# Side-chain swaps in a nanobody against UspA

A glutamate that follows two consecutive prolines stands out on the surface of our target, the universal stress protein UspA from Rhodobacterales. It places a negative charge in a helix, close to several nonpolar side chains.

Target sequence: MFKSILLALDINDPDGAVRCTKAAVEMVTSQGASLHILNVVPDDGMAIVSASLKADHNETAVEASRAALRAWAQSNVPPELGPQLHVARGKIYDQILKTARKLNVDAIVVGAHNPELKDYLLGSNAARVARHAKQSVFVIR

Starting nanobody: QLQLVESGGGLVQAGGSMRLSCAASRNIANYLVGWHRQAPGKQRELVAKIYREITNYADSVKGRFTISRDNTKNTVYLQMNSLKVEDTAVYYCAAFDPKSWKNYWGQGTQVTVSS

Modelled complex:
Amino acid sequence: MFKSILLALDINDPDGAVRCTKAAVEMVTSQGASLHILNVVPDDGMAIVSASLKADHNETAVEASRAALRAWAQSNVPPELGPQLHVARGKIYDQILKTARKLNVDAIVVGAHNPELKDYLLGSNAARVARHAKQSVFVIR
Amino acid sequence: QLQLVESGGGLVQAGGSMRLSCAASRNIANYLVGWHRQAPGKQRELVAKIYREITNYADSVKGRFTISRDNTKNTVYLQMNSLKVEDTAVYYCAAFDPKSWKNYWGQGTQVTVSS
Repeated sequence: MFKSILLALDINDPDGAVRCTKAAVEMVTSQGASLHILNVVPDDGMAIVSASLKADHNETAVEASRAALRAWAQSNVPPELGPQLHVARGKIYDQILKTARKLNVDAIVVGAHNPELKDYLLGSNAARVARHAKQSVFVIR
Repeated sequence: QLQLVESGGGLVQAGGSMRLSCAASRNIANYLVGWHRQAPGKQRELVAKIYREITNYADSVKGRFTISRDNTKNTVYLQMNSLKVEDTAVYYCAAFDPKSWKNYWGQGTQVTVSS
């Protein structure tokens, strides 16, 4: 069914990240798919300031994210799956869509949760990914 | 606990064939089993994996390597054909139990491909 799956993680939401990771692992295992894991370093009000700062500040944030993602994978993803790890910087939904297209994945796994919203509401990044993706999108509640 | 013991490694000429075995101390029919390798100075990489009847291979070995299992012997095999010098590495068997969410590793077996 699916041959290549992109798991988009929010490592700052550890409970949601665990649920998303378990779902992706089950899908990858049962279907013999390859697994890609993405963490996006978000641009915010600091992005405008970062454009006026030295490039080394952006590299430090990306390096920290890469280290955090590697640690997450070591603790939470079976190495038998051989996951490929990715870090991107920018708007979260946009980078998820771009990465999914670049890697030519068949499916995207994202979390539904936004801790500032009620449990039944879909977070804006998950909603935008589901709306705009060409791939199948699995939203994990 | 589950123990995994790799065997079948050794020295082989380029273009040759070799079969690795991963013998498990108990039933692994429902485990995800993978062969990984680590060449000197390089990161460990997944080479092949099998879950029940579903197999997957790294691009670098596709068409040359075949993973299979014999559940009556609790053993997973890696048949390596058309071996290249770059296949030289320590090969590790790993098993993942989805029910308990536990990983198990073997000790590794050396494969050396000479030109």

All structures and binding outcomes here are computed predictions, not measurements. Numbering runs sequentially along each chain, without an antibody scheme. Each mutant is made from the best nanobody so far, called the template.

## N103->R

Can you tell whether N103->R, in the nanobody's CDR3 loop, makes predicted binding more or less avid? Less avid. Neither the template nor this longer, positively charged mutant docks reliably, so the comparison is uncertain and no contact explains it.

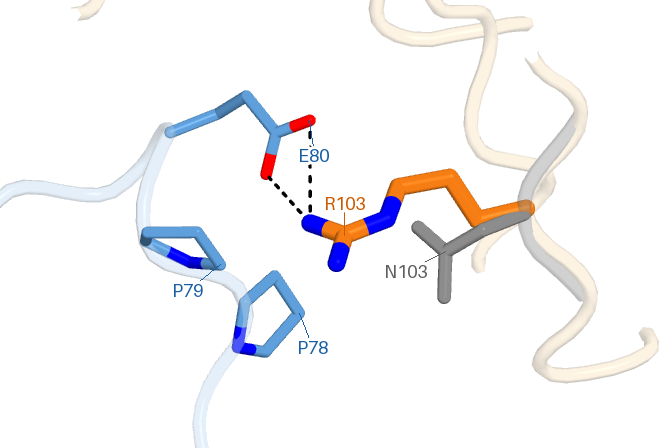
N103->R near target P78, P79 and E80, with the old binder overlaid on the new pose, the old side chain gray, the new one orange and target residues blue. Each close-up shows one of several predicted models, with close polar atoms joined by dashes; the description keeps to bonds found in a majority of the models.

## N56->S

Is the modelled interaction likely to be reinforced by N56->S in CDR2? No, it is likely left as is. Both side chains are small and polar, and neither design has a dependable placement on the target. The template keeps N56.

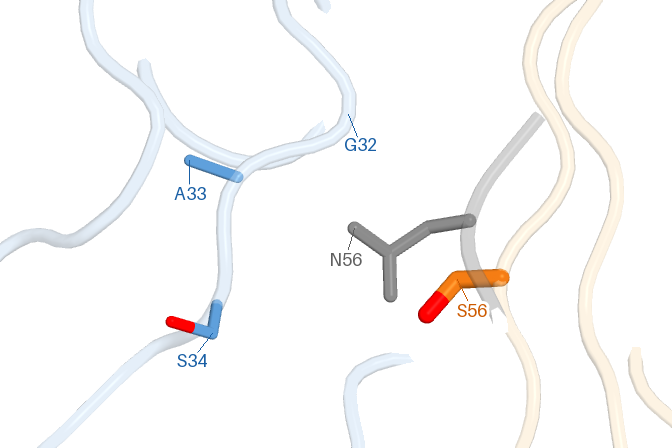
N56->S beside target G32, A33 and S34.

## A94->Y

Does A94->Y in CDR3 reduce predicted binding? Yes, it does. A methyl group gives way to a bulky aromatic side chain, but with both poses in doubt, the cause stays unknown.

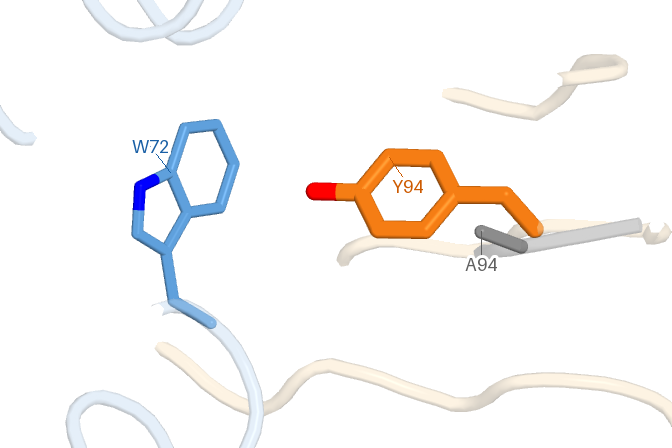
A94->Y near target W72, with the old binder overlaid on the new pose.

## F96->W

Would you expect the CDR3 mutant F96->W to bind less or more avidly than the template? More avidly, in the prediction. The previously unsettled nanobody now takes a definite position, with W96 resting against target V25, T29 and P78. Tryptophan's larger ring system probably spans these largely nonpolar surfaces better than phenylalanine can. This mutant becomes the template.

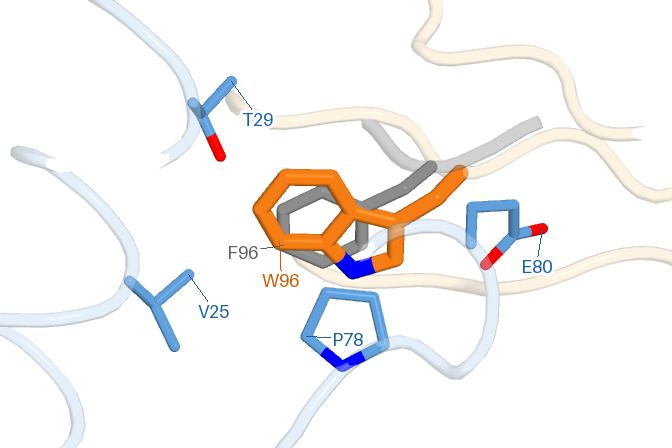
F96->W among target V25, T29, P78 and E80.

## A94->R

Is A94->R likely to reinforce the interaction? No, it is predicted to undermine it severely. The template's A94 lies against target E80, and with arginine the docking becomes unreliable. Opposite charges might suggest a salt bridge, but tyrosine also fares poorly here, so there may be room only for a small residue.

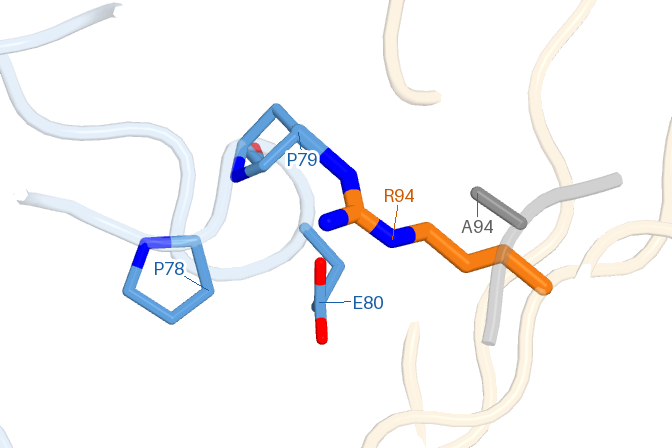
A94->R beside target P78, P79 and E80.

## N103->Y

Does N103->Y reduce computed binding? Yes, it reduces it. Asparagine only grazes target P79 and E80, while the tyrosine mutant has no trustworthy pose. As with arginine at this position, added bulk may be the difficulty.

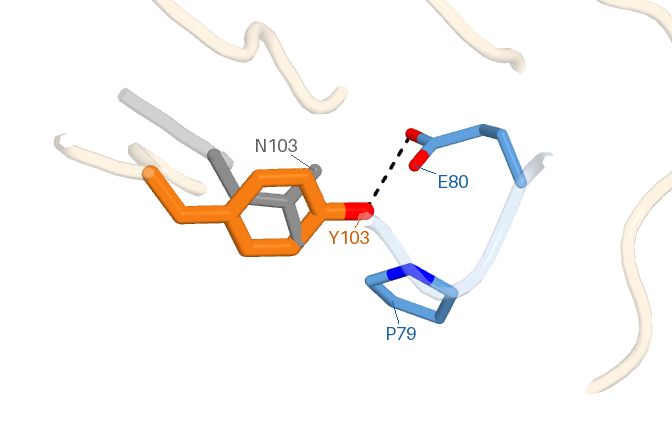
N103->Y next to target P79 and E80.

## I54->L

May I ask whether I54->L in CDR2 gives less or more avid binding? More avid, as modelled. Isoleucine contacts target G32, whereas leucine reaches Q31 too. Moving the branch one carbon outward may fit this junction of helix and loop better.

Elsewhere, binder L32 gains contact with target T29, and binder W96 with target E80. Binder K49 moves its hydrogen bond from the backbone of target L81 to that of A33. The swap joins F96->W in the template.

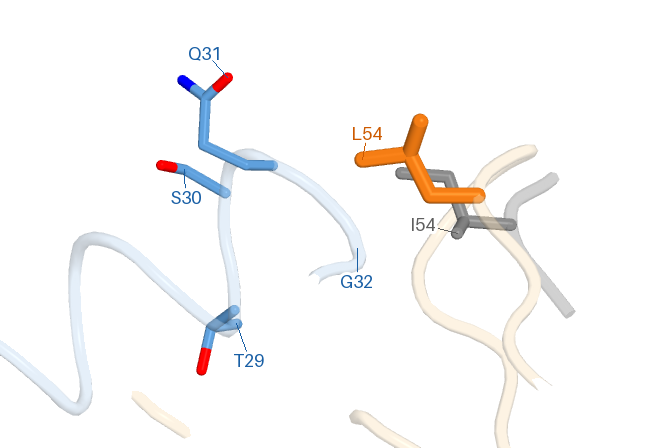
I54->L alongside target T29, S30, Q31 and G32.

## K49->G

Is the interaction likely to be strengthened by K49->G in CDR2? No, it is predicted to be greatly weakened. Glycine has no amino side chain to donate the hydrogen bond to target A33's backbone, and the pose becomes uncertain. Losing that anchor is a plausible cause, though glycine's flexibility could also contribute.

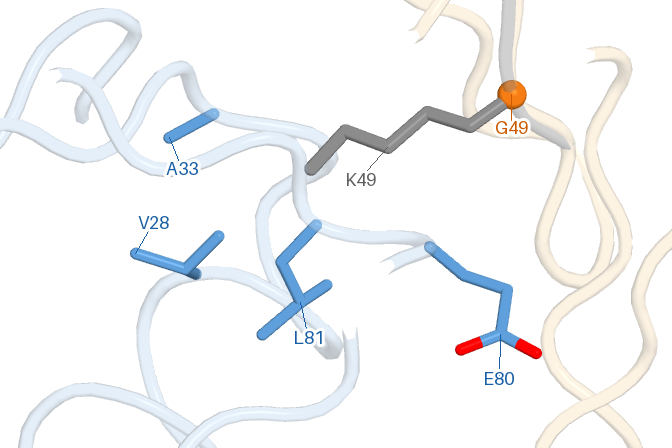
K49->G near target V28, A33, E80 and L81, with the mutant overlaid on the template's pose.

## L54->S

Does L54->S lower predicted binding? Yes, sharply. Leucine covers target Q31 and G32, but with the short, polar serine, no convincing complex emerges. Considering isoleucine as well, this position seems to need a hydrocarbon side chain with enough reach.

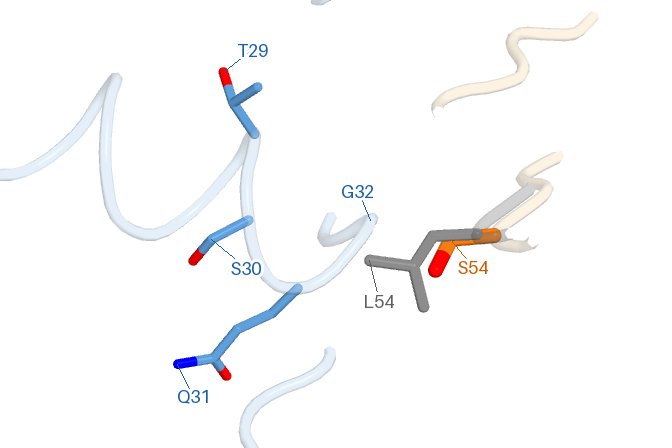
L54->S alongside target T29, S30, Q31 and G32.

## N103->T

Would you say the N103->T mutant binds less or more avidly than the template? Far less avidly, by prediction. In this template N103 sits against target P79, while threonine leaves the nanobody's placement unresolved. The two residues are similar in size, so threonine's branch next to the backbone may be what fits poorly.

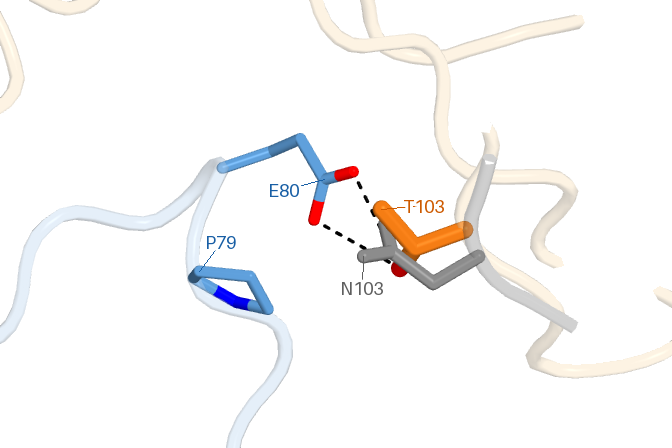
N103->T next to target P79 and E80.

## L32->R

Is L32->R in CDR1 likely to reinforce the interaction? No, the modelled interaction suffers badly. Leucine nestles among target T29, E80 and L81, and the arginine mutant cannot be placed with confidence. A long, charged chain probably disrupts this packing, despite the nearby glutamate.

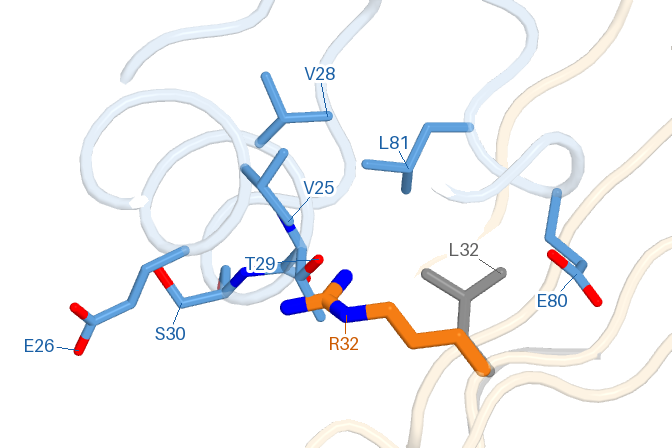
L32->R near target T29, E80, L81 and their neighbours, with the mutant overlaid on the template's pose.

## W101->Y

Does W101->Y in CDR3 reduce expected binding? Yes, it does. Tryptophan lies across target V25 and P78, whereas tyrosine merely brushes V25. The smaller ring apparently covers too little of this hydrophobic patch.

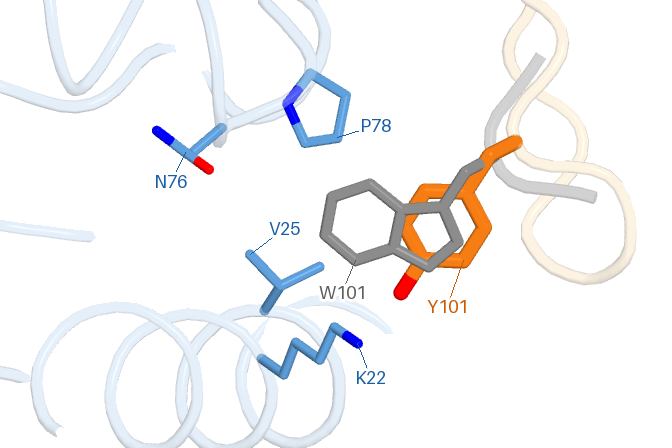
W101->Y near target K22, V25, N76 and P78.

## W96->S

Can you judge whether W96->S makes binding less or more avid? Much less avid, as computed. Serine removes the rings that meet target V25, T29, P78 and E80, and the docking is again doubtful. Of the three residues seen here, only tryptophan supports a clear pose, suggesting that a broad surface matters.

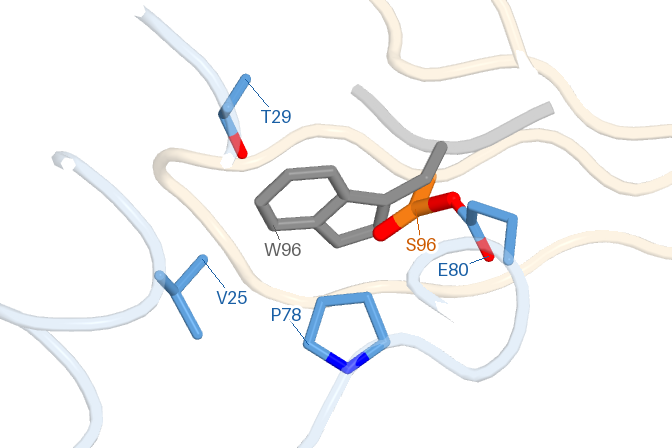
W96->S among target V25, T29, P78 and E80.

## L32->I

Is the interaction likely to be reinforced by L32->I? No, it is predicted to be heavily undermined. Leucine's fit against target T29, E80 and L81 gives way to an uncertain pose. Isoleucine is just as large and similarly hydrophobic, so shape appears to be decisive.

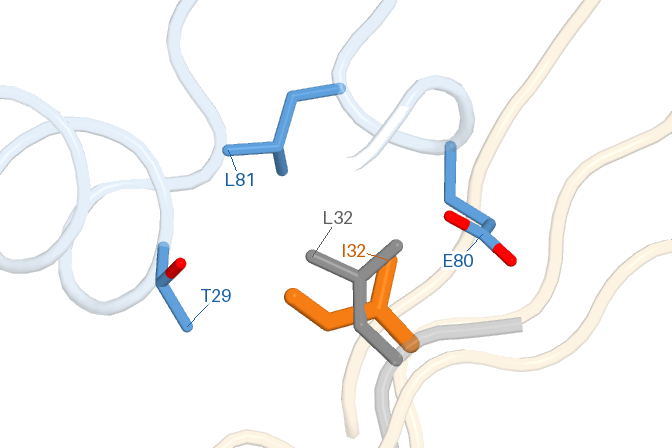
L32->I beside target T29, E80 and L81.

## N103->S

Does N103->S reduce predicted binding? No, it increases it. Asparagine's contact with target P79 is exchanged for a hydrogen bond from serine to target E80, and the binder's framework residue H36 now meets E80 too. A small, unbranched donor may fit where arginine, tyrosine and threonine do not. The template takes this swap.

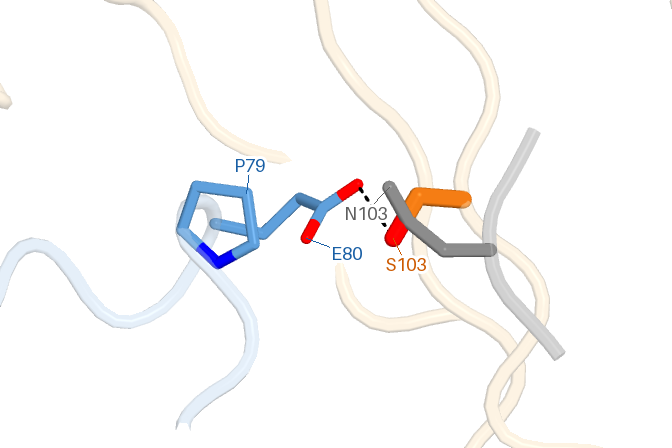
N103->S next to target P79 and E80.

## F96->W, I54->L and N103->S together

The best design overall carries these three swaps. It is predicted to bind far better than the starting nanobody, and its interface is modelled with confidence.

Final nanobody: QLQLVESGGGLVQAGGSMRLSCAASRNIANYLVGWHRQAPGKQRELVAKIYRELTNYADSVKGRFTISRDNTKNTVYLQMNSLKVEDTAVYYCAAWDPKSWKSYWGQGTQVTVSS

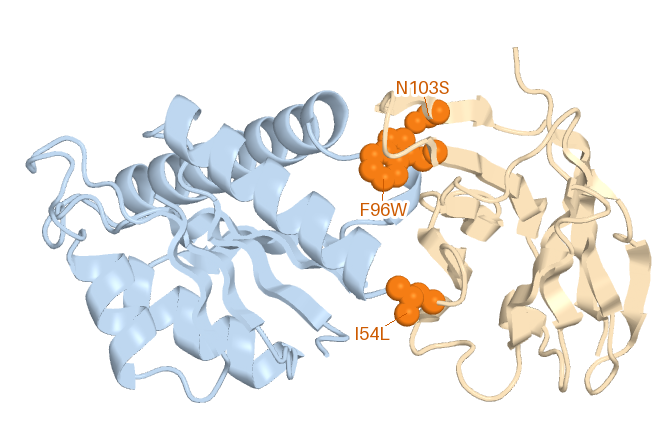
The whole final complex, with the target pale blue, the binder pale orange and the side chains that differ from the start as orange spheres.

## What UspA wants from a binder

The predictions favor broad aromatic side chains, binder W96 and W101, over target V25 and P78. Around target E80, they favor a small residue at binder position 94, serine as a hydrogen bond donor at 103, and leucine at 32. In CDR2, they favor leucine at 54 against target Q31 and G32, and lysine at 49 to reach the backbone of target A33.

Other binder residues complete the modelled interface, though their importance is untested in this pose. T55 and N56 hydrogen-bond to target K3, and N56 also to G32. Binder H36, L46, Y51 and W105 meet target E80, G82, T29 and P79, respectively.

The predictions disfavor bulk at binder positions 94 and 103, arginine at the positions tried near the glutamate, and smaller side chains at 49, 54, 96 or 101. They also disfavor branching next to the backbone at 32, 54 and 103, where shape seems to count as much as chemistry.